Side-chain changes in a minibinder against ribosomal RNA methyltransferase H

The binder covered a mostly helical surface of ribosomal RNA large subunit methyltransferase H from Bacteroidota, where aromatic and aliphatic side chains lay among charged ones and loops formed part of the border. It was a 67-residue minibinder that met this surface with two helices. All structures and binding outcomes here are computational predictions, not measurements.

Target sequence: MKITLIVTGKTDASWIQEGMEVYFKRLKHYIPFSMKVLPDIRNTRNIPPEQQKEKEAAQMLPHLQTQGEIFLLDEGGIQFTSRELSSFIEKKMISACRELIFVIGGPFGFSPEMEKIASGKISLSRLTFSHQMVRLLFAEQLYRAMTIIKGESYHND

Starting binder: LTPRERRFKAQELRVPIDMMRAIDAFIRAMARAGGPRSRRQVEEDLAREAKGLLARARAVEEDYARQ

Folding the sequences together gives this model.
């Protein structure tokens, strides 16, 4: 199984990008992993939030033409403990899932079209974070989940 | 492994642990923050701590790469 993270736009703050790379470098020792960075949507000035979400979805959909399972990272999604997240990923590995795809939305969230194609929504926290911060939180949480699956001492309950 | 390589590996393994602890503290502090001003301060504190951790990691890497 491989894991893919899809985001729109580059990571703005260098410390967030560097922080993610700390975990991504190590994730690749546990499981095939990649991050796809899609171009920012152009001409979004004065566009209604719903129209921007539709444009973001249209850009993402060609990259979702796999037999993979798609999960949206969204504050309204299912909350997991670190052990619950590790169990979720482990179950996908056991079920012969070929690709597990996580998507971080833009500042306005996801279009109905994206929600329709997704297998579900996952929340990293009940708190609202910027979509840039969610990238770092995801990298850390995924690494932590992999260490739990492998029985390593990184995570302490 | 050589003593030099052992020291480098030990420090490399430390960075993800220290970053995890900083993120955990950030999440707890955000949950207790009473408003937008307090939330901005908590975010700035994480950024400062993470930059410090990353700078130390780079310094260890640069030192290891020399002779």
């Amino acid at each position: 199984m491989k894991i893919t993270l899809i985001v729109t736009g580059k990571t703005d703050a260098s410390w967030i990008q560097e922080g993610m790379e700390v975990y991504f470098k190590r994730l690749k020792h546990y499981i095939p992993f990649s991050m796809k960075v899609l171009p920012d949507i152009r001409n979004t000035r004065n566009i209604p939030p719903e129209q921007q979400k539709e444009k973001e979805a249209a850009q993402m959909l060609p990259h979702l033409q796999t037999q993979g399972e798609i999960f949206l990272l969204d504050e309204g999604g299912i909350q997991f403990t670190s052990r619950e997240l590790s169990s979720f990923i482990e179950k996908k590995m056991i079920s012969a899932c070929r690709e597990l795809i996580f998507v971080i939305g833009g500042p306005f969230g996801f279009s109905p079209e994206m929600e329709k194609i997704a297998s579900g929504k996952i929340s990293l926290s009940r708190l609202t974070f910027s979509h840039q911060m969610v990238r770092l939180l995801f990298a850390e949480q995924l690494y932590r989940a992999m260490t739990i699956i492998k029985g390593e001492s990184y995570h302490n309950d | 492994l050589t003593p030099r390589e052992r020291r480098f590996k030990a420090q490399e393994l430390r960075v993800p642990i220290d970053m995890m602890r900083a993120i955990d503290a950030f999440i707890r502090a955000m949950a207790r923050a009473g408003g937008p001003r307090s939330r901005r301060q908590v975010e700035e504190d994480l950024a400062r701590e993470a930059k410090g951790l990353l700078a130390r990691a780079r310094a260890v890497e640069e030192d290891y790469a020399r002779q």

The binder's first helix ran from target Lys25 and Arg26, past Tyr23 and Arg144, to Phe129. Its second helix covered target Trp15 and formed salt bridges with Glu18 and Lys25. Each mutant was compared with the reference, the best design so far, which at first was the starting binder.

M20Q with K51I ranked far worse. Binder Met20 had lain against target Glu140, Arg144 and Tyr154, and binder Lys51 against target Trp15. The mutant could not be placed reliably, so its contacts offered no explanation.

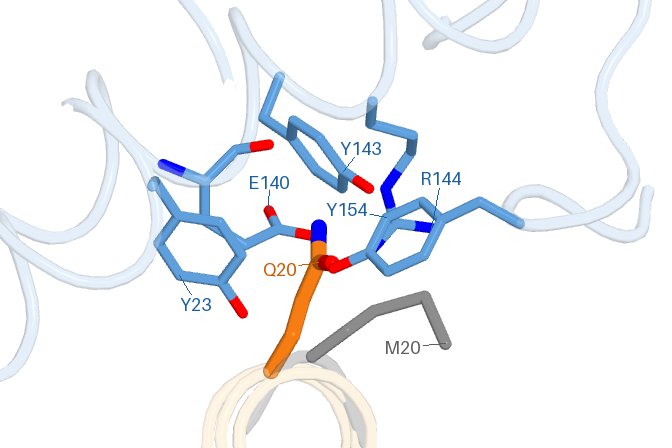
M20Q laid onto the reference pose near target Tyr23, Arg144 and Tyr154, with the old side chain gray, the new one orange and target residues blue. In every panel, a dashed line is a polar contact in that particular model; the discussion ignores those that don't recur across predictions.

The combination of A31Y, K51E and L54I came out far behind in the prediction. Binder Ala31 had only grazed target Leu127, while Lys51 and Leu54 had both helped cover target Trp15. Disturbing that cover may have mattered, but no dependable pose emerged to show it.

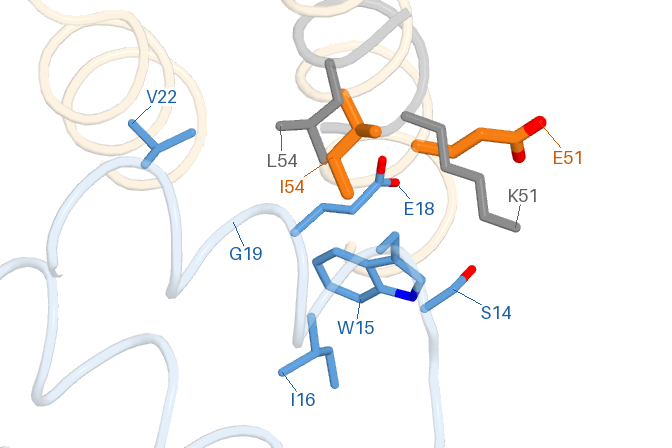
L54I and K51E laid onto the reference pose beside target Trp15, Glu18 and Gly19.

A mutant carrying E12R, A50F and E61Y was predicted to bind far worse. Both binder glutamates had formed salt bridges with target Lys25, and binder Ala50 had touched target Trp15. Removing two acids beside a basic patch was a plausible cause, though the new pose was uncertain.

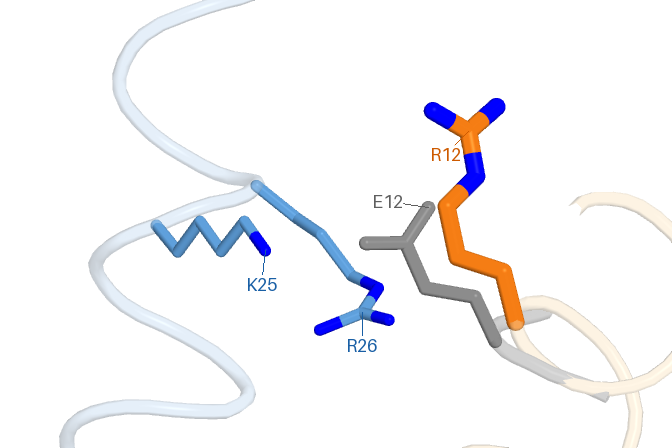
E12R laid onto the reference pose near target Lys25 and Arg26.

Together, F26I, L54Y and E61R ranked far worse. The binder adopted a different pose, in which position 26 left target Phe129 and Met133 for Tyr23, Leu136 and Glu140. Neither binder Tyr54 nor Arg61 held a lasting contact, so the second helix lost both packing and a salt bridge.

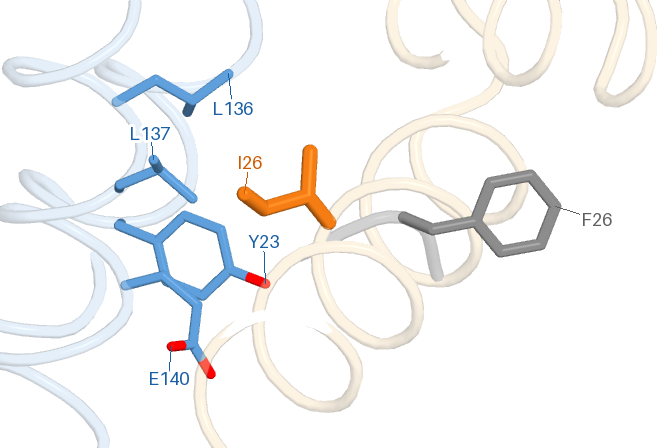
F26I among target Tyr23, Leu136 and Glu140, with the old binder laid onto the new pose.

A50F alone ranked better and became the reference. Where alanine had reached only target Trp15, the phenyl ring also met Gly19 and Leu136, probably filling spare room between the target's helices. Binder Met19 gained contacts with target Gly19 and Val22 as well. The result suggested that the earlier mutant containing A50F had suffered from its accompanying mutations.

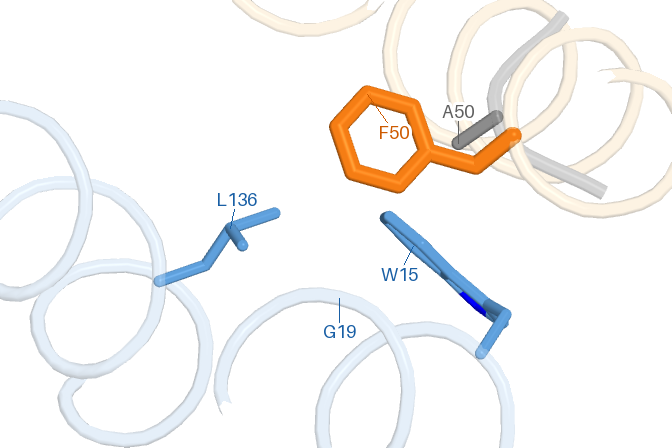
A50F beside target Trp15, Gly19 and Leu136.

Adding E12R and F26Y left the ranking about level, and neither was kept. Binder Tyr26 retained the ring's contacts with target Phe129 and Met133. Binder Arg12 brought a positive charge close to target Arg26, yet the pair of mutations showed no clear penalty.

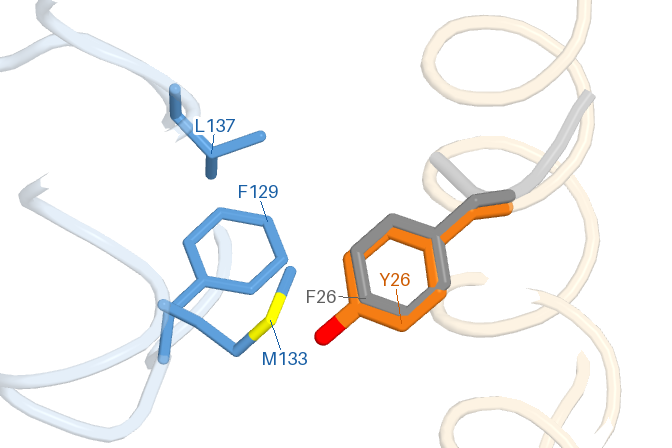
F26Y beside target Phe129, Met133 and Leu137.

With I23F and L54H, the binder fell far behind in the prediction. Its Phe23 added contacts with target Leu136 and Leu137, but position 54 lost target Trp15, and the salt bridge from binder Arg58 to target Glu18 disappeared. A crowding ring at 23 or a poorer fit than leucine's at 54 could have loosened the second helix.

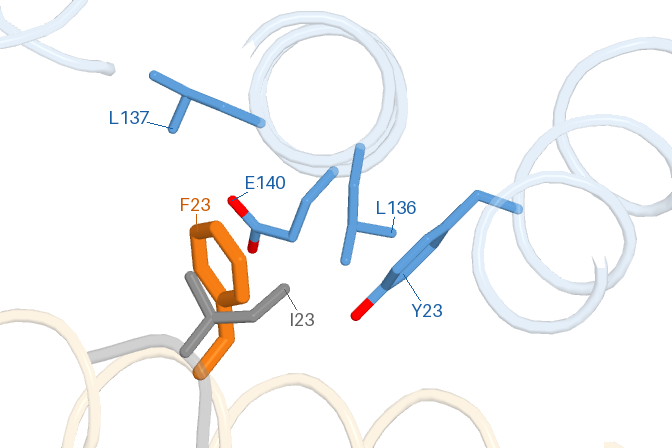
I23F among target Tyr23, Leu136, Leu137 and Glu140.

M20Y paired with F26T was predicted to bind worse. The binder's short Thr26 no longer reached target Phe129 or Met133, and its Tyr20 lacked methionine's contact with target Tyr154. The salt bridge from binder Asp24 to target Arg144 also went, and either mutation could have been responsible.

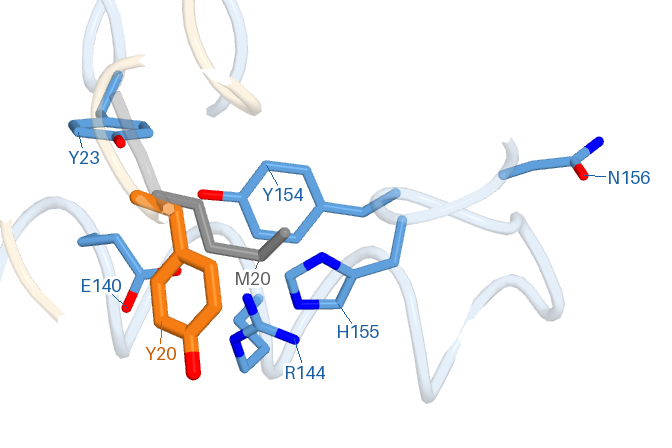
M20Y near target Tyr23, Glu140, Arg144 and Tyr154.

A47M ranked about the same and was set aside. Like alanine, methionine touched only target Trp15, so its extra length apparently found nothing useful to fill.

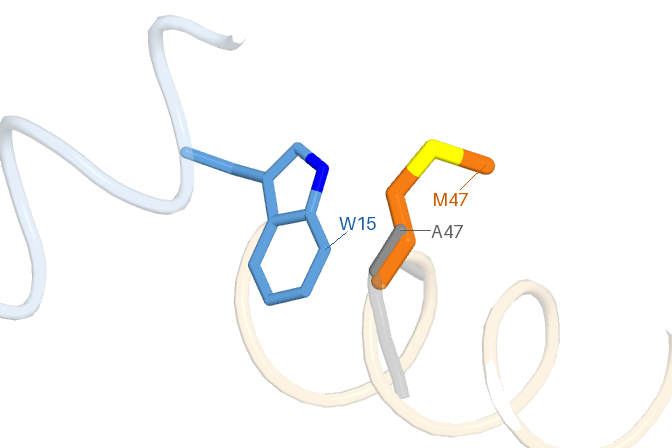
A47M beside target Trp15.

The mutant with E12H and A47V ranked worse. Binder His12 added hydrogen bonding and packing with target Arg26, and Val47 stayed against target Trp15. However, binder Phe50 lost target Gly19 and binder Lys51 lost target Trp15. Valine, branched close to the backbone and less suited to helices, may have unsettled this stretch, though its effect could not be separated from that of E12H.

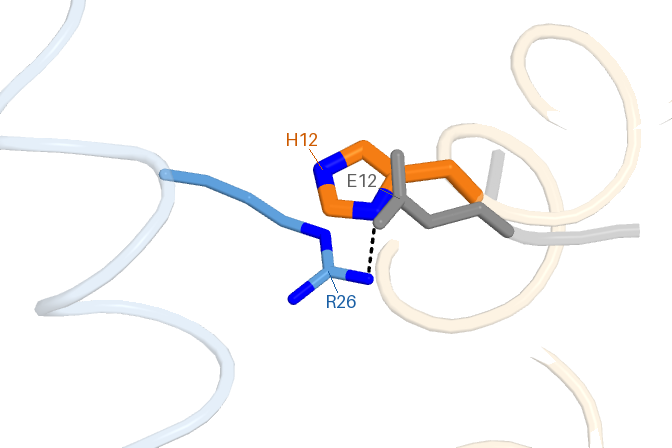
E12H beside target Arg26.

P16L with M20R came out ahead in the prediction, and both joined A50F in the reference. Binder Leu16 lay against target Arg26, Tyr143 and Tyr154, replacing a proline, which tends to strain a helix. Binder Arg20 gave up contacts with target Tyr23 and Glu140, but hydrogen-bonded to the backbone of Tyr154 and formed a salt bridge with Asp157. A steadier helix and a polar link to this target loop were both plausible benefits, and their shares could not be separated.

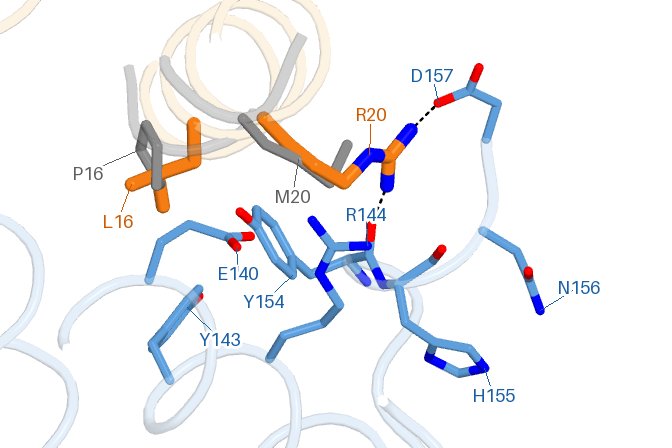
M20R and P16L near target Tyr143, Arg144, Tyr154 and Asp157.

R20W and L54N together were predicted to bind worse. Binder Trp20 rested against target Glu140, Arg144 and Tyr154 but lacked arginine's hydrogen bond and salt bridge, and binder Asp24 parted from target Arg144. Binder Asn54 traded some packing for hydrogen bonds to the backbone of target Trp15 and Gly19. The new contacts apparently did not repay the losses.

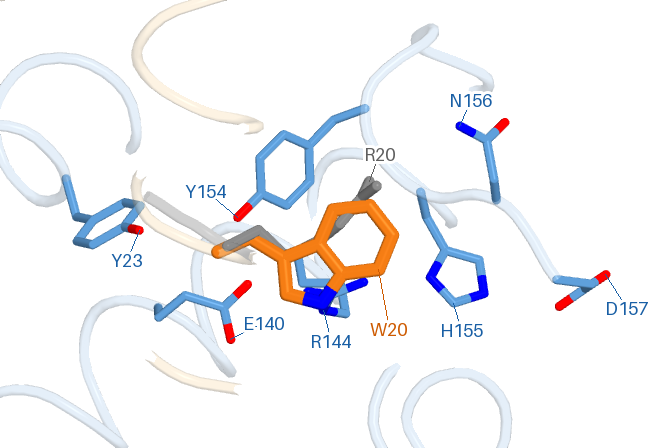
R20W near target Glu140, Arg144, Tyr154 and Asp157.

With D24N and F26Y, the ranking hardly moved, so the reference stood. Binder Tyr26 kept the same target neighbors as phenylalanine, while Asn24 only brushed target Arg144. The salt bridge there therefore seemed dispensable in this setting.

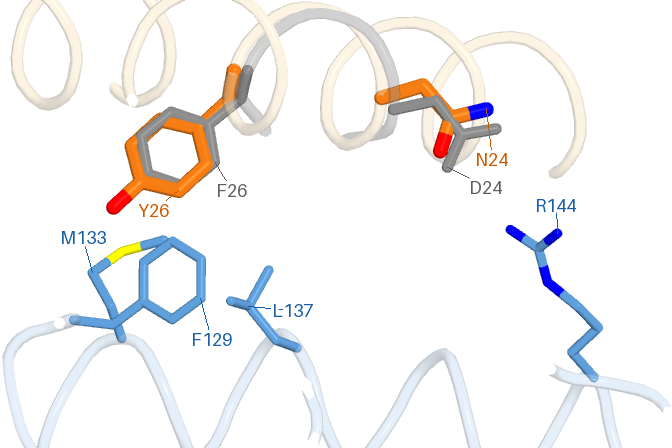
F26Y and D24N with target Phe129, Met133, Leu137 and Arg144.

Combining L46F, A57L and R58N gave a mutant that ranked better, and all three were carried forward. Binder Phe46 kept target Trp15 and Met133 and added Leu136, while Leu57 reached target Val22, which alanine had not held. Binder Asn58 gave up the salt bridge to target Glu18. The added hydrophobic packing probably outweighed that loss, although no single mutation could be credited.

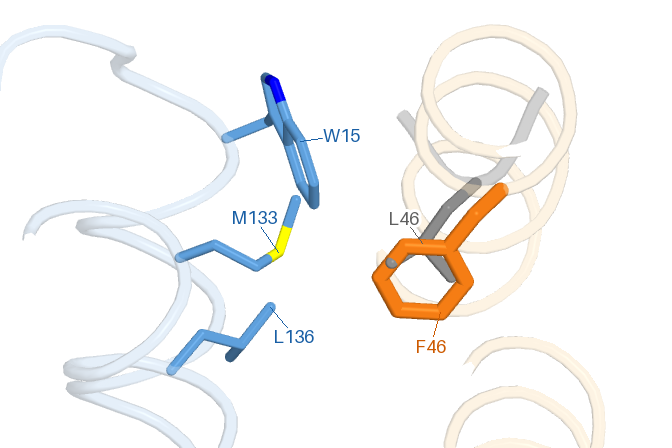
L46F beside target Trp15, Met133 and Leu136.

On its own, F26Y came out about even in the prediction and was not retained. Either ring lay against target Phe129, Met133 and Leu137, suggesting that the hydroxyl was tolerated but added little.

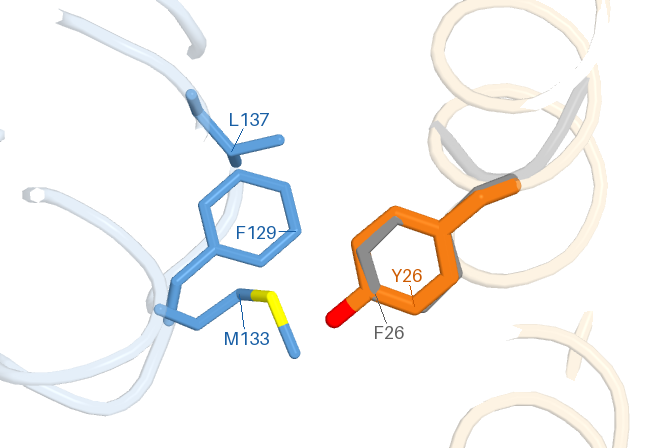
F26Y with target Phe129, Met133 and Leu137.

A31I made no clear difference to the ranking and was left out. Both side chains touched only target Leu127, and the larger one found no further partner.

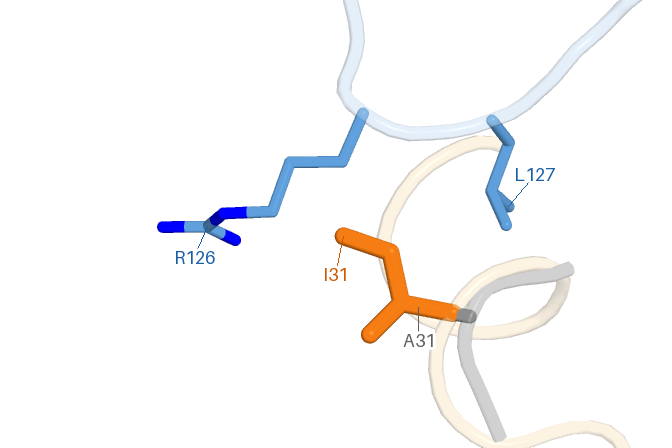
A31I beside target Arg126 and Leu127.

The best design overall carried P16L, M20R, L46F, A50F, A57L and R58N. It ranked far better than the start, and its interface was predicted with confidence.

Final binder: LTPRERRFKAQELRVLIDMRRAIDAFIRAMARAGGPRSRRQVEEDFAREFKGLLARLNAVEEDYARQ

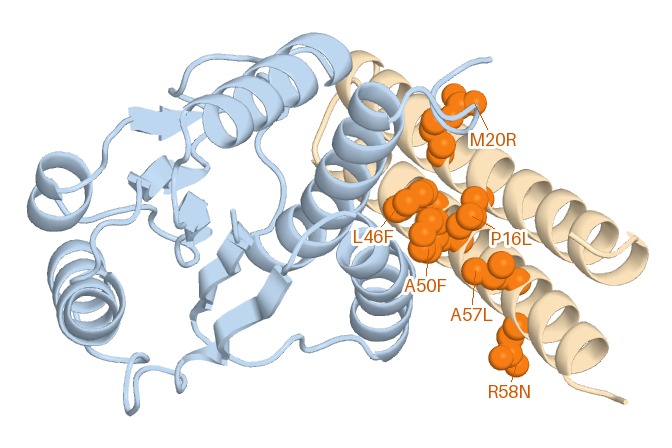
The whole final complex, with the target pale blue, the binder pale orange and side chains that differ from the start as orange spheres.

On the binder's second helix, the predictions favored large hydrophobic side chains over target Trp15, Leu136 and Val22. Binder Phe50 had the clearest support, while Phe46 and Leu57 succeeded as part of a group. On the first helix, the predictions favored Leu16 together with Arg20, whose long, basic side chain reached the target's Tyr154 backbone and Asp157. Binder position 26 suited an aromatic ring, phenylalanine or tyrosine, against target Phe129 and Met133.

Extra bulk from isoleucine at binder position 31 or methionine at 47 brought no predicted gain. The predictions disfavored replacing binder Leu54, removing the ring at 26, putting glutamine or an aromatic residue at 20, and stripping both Glu12 and Glu61 from beside target Lys25 and Arg26. Each of these cautions rested on mutants with several mutations, so none established the cost of one side chain alone.